Student: Which surface of the target does the binder cover?

Tutor: The target is a peptidase A2 domain-containing protein, possibly just one domain of it. The binder, a nanobody, lies across a face made mostly of strands, with adjoining loops and a stretch of helix. Every structure and outcome discussed here is computed rather than measured.

Student: Here is the target sequence: MSIVRYQYKRSRHLKMPIITIAIESKNKWFPVEAYVDSGATYSVFTAQIADYIGLSYREGVRKYVQVGNGALIPIYLHDLQIQVGKNRIIAPIGFSEKLGINFNLLGRVGFFDFFQVCFDEKNYLIQLIPFDELA

And here is the starting nanobody: QWQLVESGGGLVQAGGSLRLSCTASGRTLSDDSAGWYRQTAGNEREWVAFILPDGSTVYADSVKGRFTISRDNAKNTVYLQMNSLKPEDTAVYYCARYEVGVFTGRPDEYWGQGTPVTVSS

This is the structural model for those sequences.
């Protein structure tokens, strides 16, 4: 696995740590943007992404997660292959219709536990170091 | 508005090479993902390759090791270098470009008109 660096992307009036990854579904690969969010326990993508990649999202393992307003929402977890830079991993990705924001999120389980994540707010850079590179 | 212009298709003998190009006119897409798809008559488009904004690449198993996707940001162009061509590579090849959008739901997909490739045995 190898180190990956991204520039922040502009979203509305702010540069934010939004990265593009590839996600695999049914032997096809799709680019997906996601916000790198250390406050999210799980990676959670919108149901529109499930439609985009041709996935029946409700077939995943249902879990309930708490969102910023305190509400519990259902997510449906699927183990999916993703590519982050040159690194391919299998990560649990939750899908929900009720995600109250229009961001896909990369969270702690299956992303932050594979990569050391460094945010450089001065230079608007995010660096991902696979933990097997730090051994 | 901008559009995608594909070129480089044609007739080639098996074992030969072609380089396809996809140039966006009217705006710069250097930070966007790009890909190639191909389609034979009566079939759905088949994904071939992606290049992501960070320069990483993904290939379908059927072309891995033979095809190389690359990008020249100065020319706003994405290439597909196709080596060791086989008759089963015969198809219309479509470029797809993906706009970096304000939405995190789905990217906006943009397609070219297609460029035909014929590989003779």

Numbering runs sequentially along each chain, not by an antibody scheme. How do the two meet?

Tutor: The binder's Trp47, Phe50 and Val58 gather around target Trp29, while its Ser33, Phe50 and Tyr98 rest against target Pro31. CDR2 also reaches target Tyr6 and Gly85, and CDR3 meets the helix at Gln48 and Tyr52. Each candidate is compared with the reference, meaning the best design so far.

Student: What happens with S33T and R106S together?

Tutor: That candidate is far inferior by the score. In the reference, Ser33 of CDR1 touches target Pro31, and Arg106 of CDR3 lies against target Gln48 and Tyr52. Threonine adds a methyl group, while serine gives up arginine's reach and charge. The candidate has no reliable placement on the target, and neither replacement can be blamed alone.

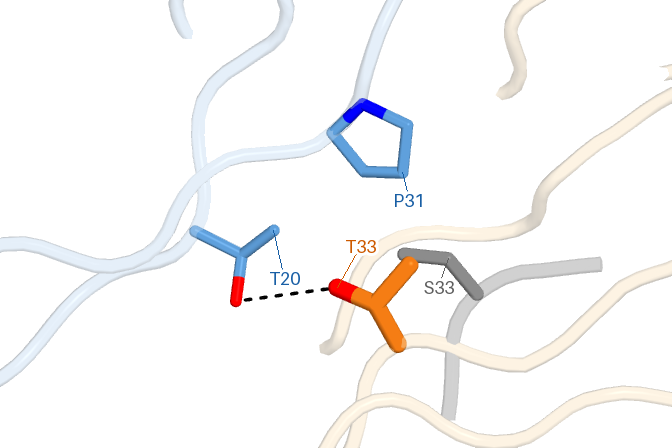
S33T beside target Thr20 and Pro31, with the old side chain in gray, the new one in orange and target residues in blue. Only one of the repeated predictions is pictured each time, with dashes for its possible hydrogen bonds; some don't hold up in repeat predictions, and the text doesn't count them.

Student: How about V58Q with Y59W?

Tutor: By the score, this CDR2 pair is far inferior. Binder Val58 sits against target Trp29, and binder Tyr59 only grazes target Arg88. A polar glutamine may suit the tryptophan ring less well than valine does, or the larger ring at 59 may not fit. The new contacts are too uncertain to tell.

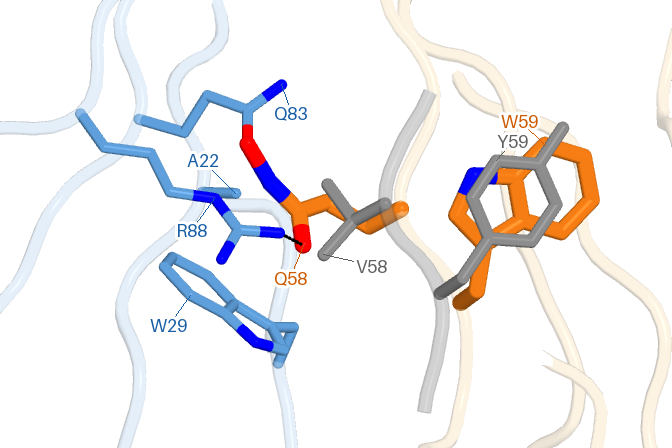
V58Q and Y59W with target Ala22, Trp29, Gln83 and Arg88.

Student: And Y98F with R106P?

Tutor: It is inferior by a wide margin. In CDR3, Tyr98, which touches target Pro31, loses its hydroxyl. Arg106, which lies on the target helix, becomes a proline that restricts the backbone. Either could matter, but no dependable arrangement emerges to separate them.

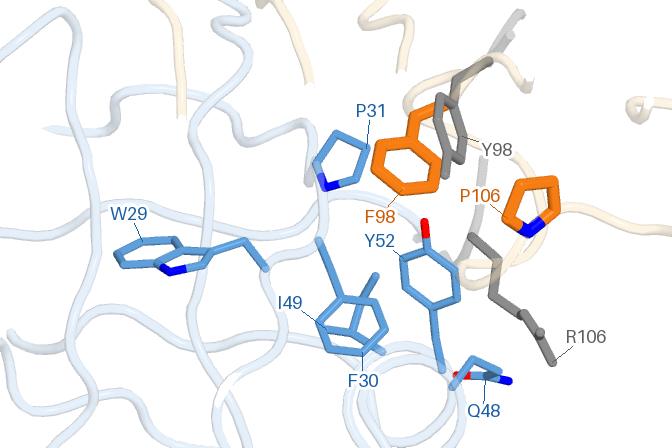
Y98F and R106P laid onto the reference pose, near target Pro31, Gln48 and Tyr52.

Student: What does S56H do?

Tutor: It makes the design far inferior by the score. Ser56 of CDR2 nestles against target Gly85 and hydrogen-bonds to its backbone. A histidine ring is probably too large to reproduce that close fit, although the candidate cannot be positioned with confidence.

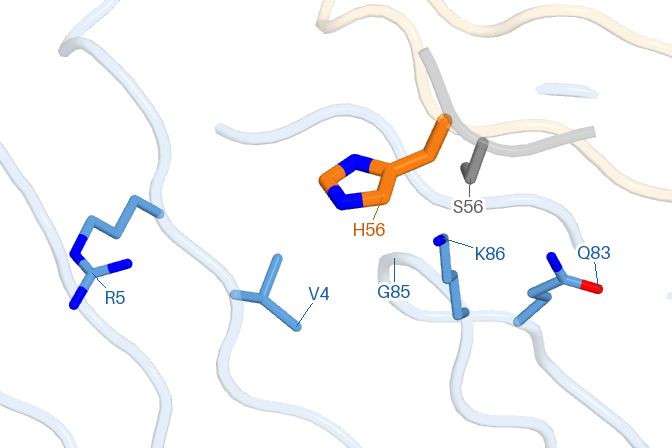
S56H with target Gln83, Gly85 and Lys86.

Student: What about D54W, in the same loop?

Tutor: This replacement is also far inferior. Binder Asp54 rests against target Tyr6, and tryptophan exchanges its small, charged side chain for a bulky aromatic one. No trustworthy pose results, so a nearby tyrosine is no guarantee of useful ring stacking.

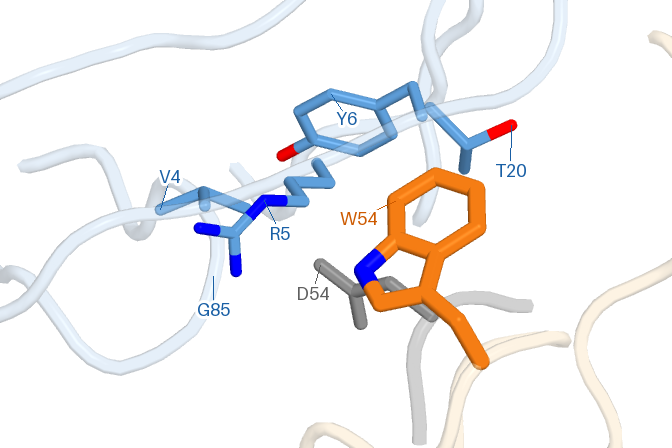
D54W laid onto the reference pose, near target Val4, Arg5 and Tyr6.

Student: How does S33I fare?

Tutor: It is inferior by the score. Binder Ser33 contacts target Pro31, but where isoleucine would sit is unresolved. Isoleucine and the earlier threonine both branch close to the backbone, so space may be tight here, though only isoleucine is tested alone.

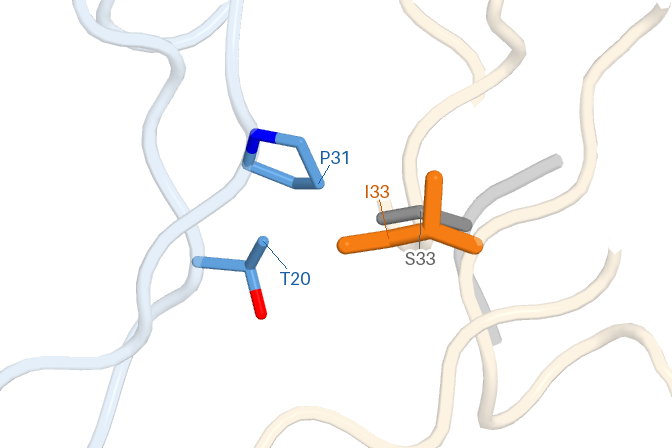
S33I beside target Thr20 and Pro31.

Student: What comes of P53L with T104Y?

Tutor: The score marks it as far inferior. Pro53 of CDR2 leans on target Thr20, while Thr104 of CDR3 just brushes target Ile49 and Asn102. Leucine removes a backbone constraint and tyrosine adds bulk. Without a credible model of the complex, the cause stays open.

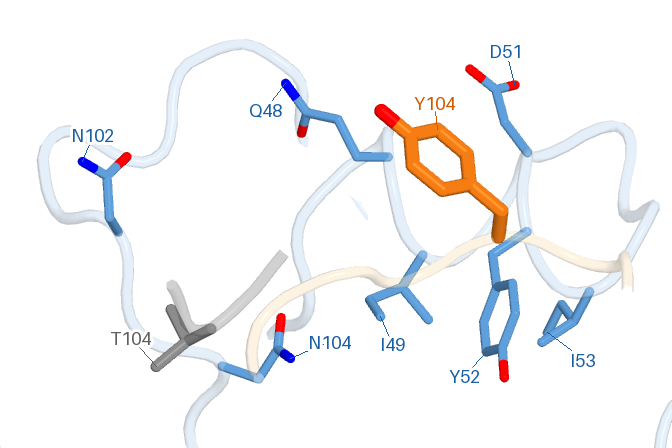
T104Y laid onto the reference pose, near target Ile49, Tyr52 and Asn102.

Student: And R106I by itself?

Tutor: That candidate is far inferior by the score, and its placement is uncertain. Here the loss of binder Arg106 is isolated. A branched hydrophobic side chain apparently cannot stand in for a long, flexible, positive one beside target Gln48 and Tyr52.

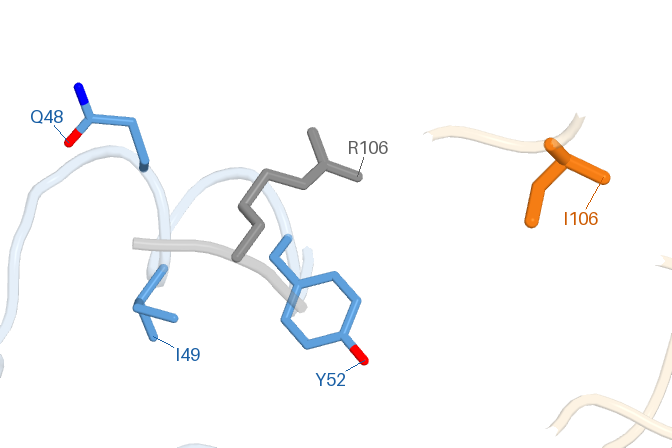
R106I laid onto the reference pose, with target Gln48, Ile49 and Tyr52.

Student: What about D54S with T104S?

Tutor: Together they are far inferior, so the starting design remains the reference. The binder loses a carboxylate beside target Tyr6 and a methyl group near target Ile49, and no convincing pose is found. Both candidates that replace Asp54 do poorly, which suggests a preference for aspartate, but T104S could contribute here.

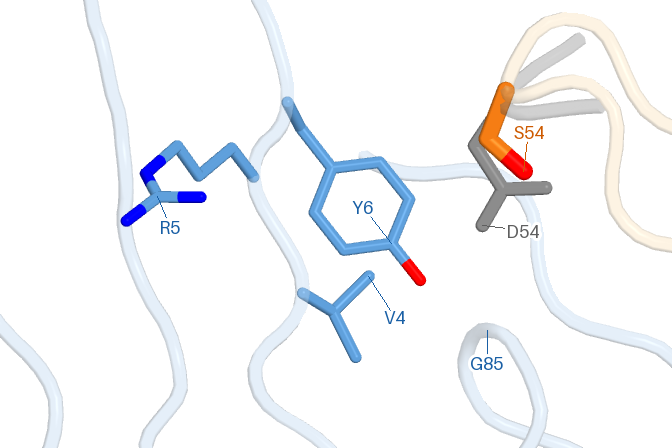
D54S laid onto the reference pose, near target Val4, Tyr6 and Gly85.

Student: How do V100I and E109M fare together?

Tutor: This candidate is superior by the score and becomes the reference. In CDR3, Val100 only skims target Lys9 and Glu33, whereas the longer isoleucine settles against that glutamate. Binder Glu109 hydrogen-bonds to target Tyr52, but methionine makes no lasting contact. Added packing or the removal of a negative charge may outweigh the lost bond. Both replacements carry forward, with the credit unassigned.

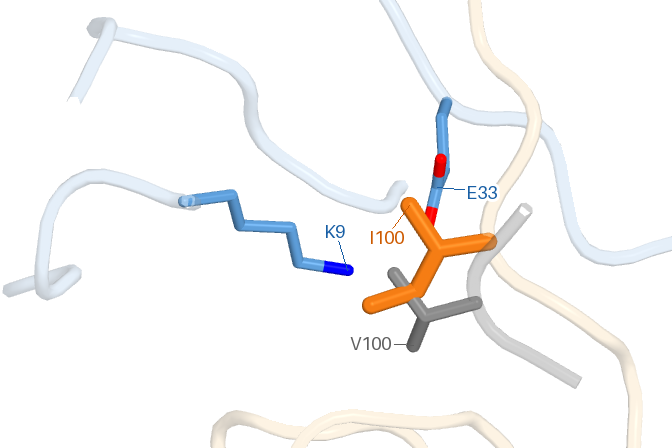
V100I with target Lys9 and Glu33.

Student: What does E99V do on that background?

Tutor: By the score it is superior, and it joins the reference. Binder Glu99 has no consistent partner on the target, but valine lies against target Pro31, Val32 and Glu33. Its neighbour Ile100 trades side-chain packing on target Glu33 for packing on Val32, and gains backbone-to-backbone hydrogen bonds with target Pro31 and Glu33. Valine favors an extended backbone, so it plausibly helps CDR3 pair with the edge of this strand. Removing a negative charge near the target's glutamate may help too.

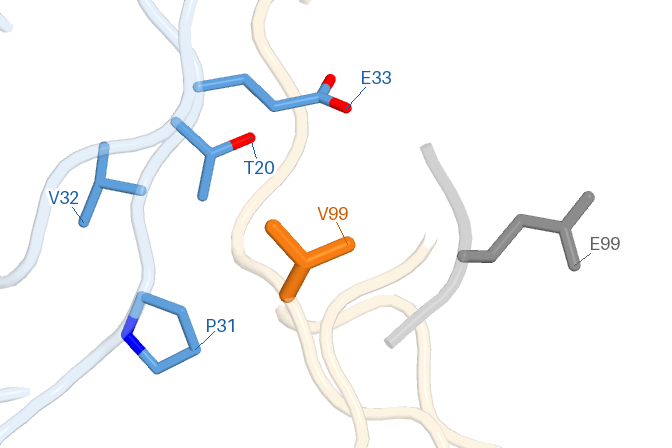
E99V with target Pro31, Val32 and Glu33, the old binder laid onto the new pose.

Student: And R106K?

Tutor: It is about level by the score, so arginine stays. In this reference, binder Arg106 touches target Tyr52, while lysine holds no steady contact. That contact therefore seems dispensable here. Length or positive charge may be what serine, proline and isoleucine lack, but those replacements sit in a different CDR3 background, so the comparison is loose.

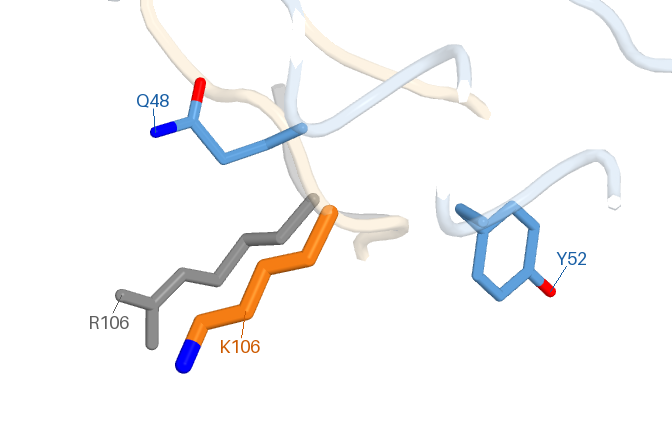
R106K beside target Gln48 and Tyr52.

Student: What happens with G105T?

Tutor: The candidate is inferior by the score. Gly105 of CDR3 lightly touches target Thr46, Gln48, Ile49 and Tyr52. Threonine makes firmer contact with the first two, and binder Asp54 gains contact with target Val4. Those gains do not explain the decline; perhaps the loop needs glycine's backbone freedom.

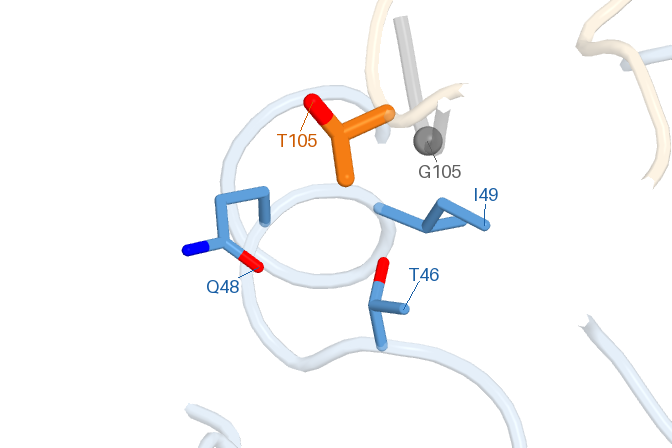
G105T with target Thr46, Gln48 and Ile49.

Student: What about G105F?

Tutor: It too is inferior, and glycine is kept. Phenylalanine reaches target Thr46 and Asn104, but binder Val102 loses its contact with target Tyr35. Since both a small polar side chain and a large aromatic one fall short, the likely preference beside this helix is for flexibility or minimal bulk.

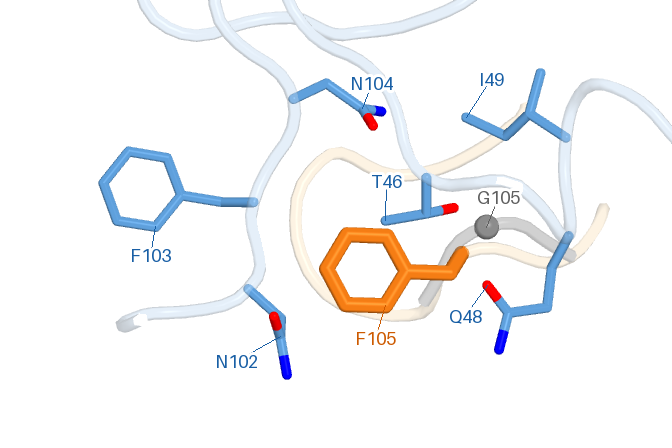
G105F with target Thr46, Ile49 and Asn104.

Student: How does A34V fare?

Tutor: It is superior by the score and becomes the reference. Neither alanine nor valine at this CDR1 position makes a stable target contact, though binder Leu52 now rests on target Ile21. The effect is presumably indirect: valine may fill space within the nanobody and adjust how its loops sit.

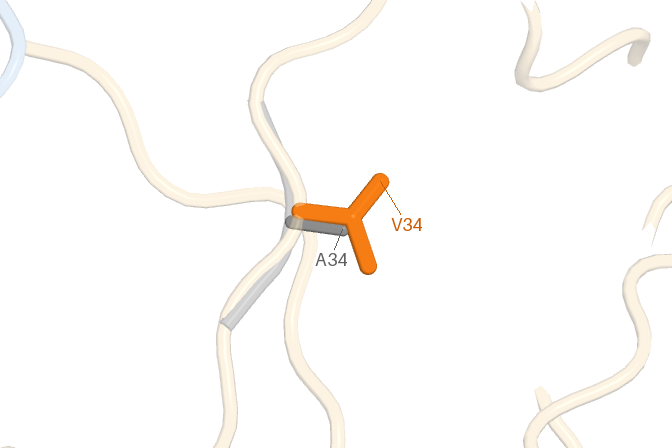
A34V, with no target residue close enough to be drawn.

Student: Which design is best overall?

Tutor: The one carrying A34V, E99V, V100I and E109M. It is far superior to the start by the score, and its interface is predicted with confidence. Its sequence is: QWQLVESGGGLVQAGGSLRLSCTASGRTLSDDSVGWYRQTAGNEREWVAFILPDGSTVYADSVKGRFTISRDNAKNTVYLQMNSLKPEDTAVYYCARYVIGVFTGRPDMYWGQGTPVTVSS

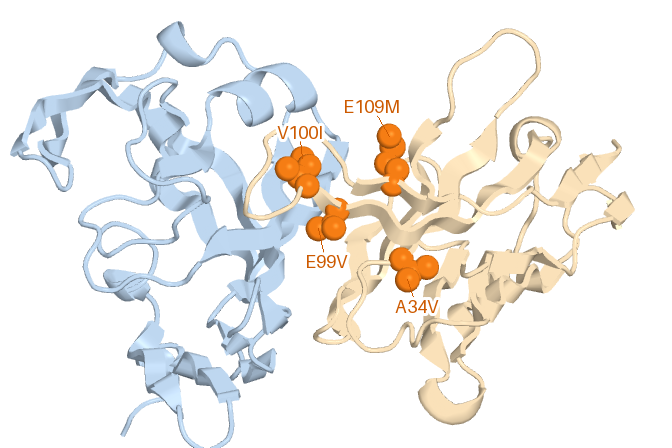
The whole final complex, with the target in pale blue, the binder in pale orange and side chains that differ from the start as orange spheres.

Student: So what does this target want from a binder?

Tutor: The predictions favor a hydrophobic CDR3 segment running along the target strand from Pro31 to Glu33. Binder Val99 and Ile100 supply branched side chains, and Ile100 pairs with that strand through its backbone while touching target Ile49 and Tyr52. Binder Gly101 and Val102 add backbone hydrogen bonds to target Asn104, and binder Tyr98 hydrogen-bonds to target Tyr52.

Around target Trp29, they favor keeping the binder's aromatic Trp47 and Phe50 and its nonpolar Val58. Small polar side chains suit the close approaches: binder Ser33 at target Pro31, Asp54 at target Tyr6, and Ser56 at target Gly85. In supporting roles, the binder does best with valine at 34, glycine at 105 and a long, positive residue at 106.

For predicted binding, avoid bulk at binder positions 33, 54 and 56, glutamate at 99, and a side chain at 105, even one that adds contacts.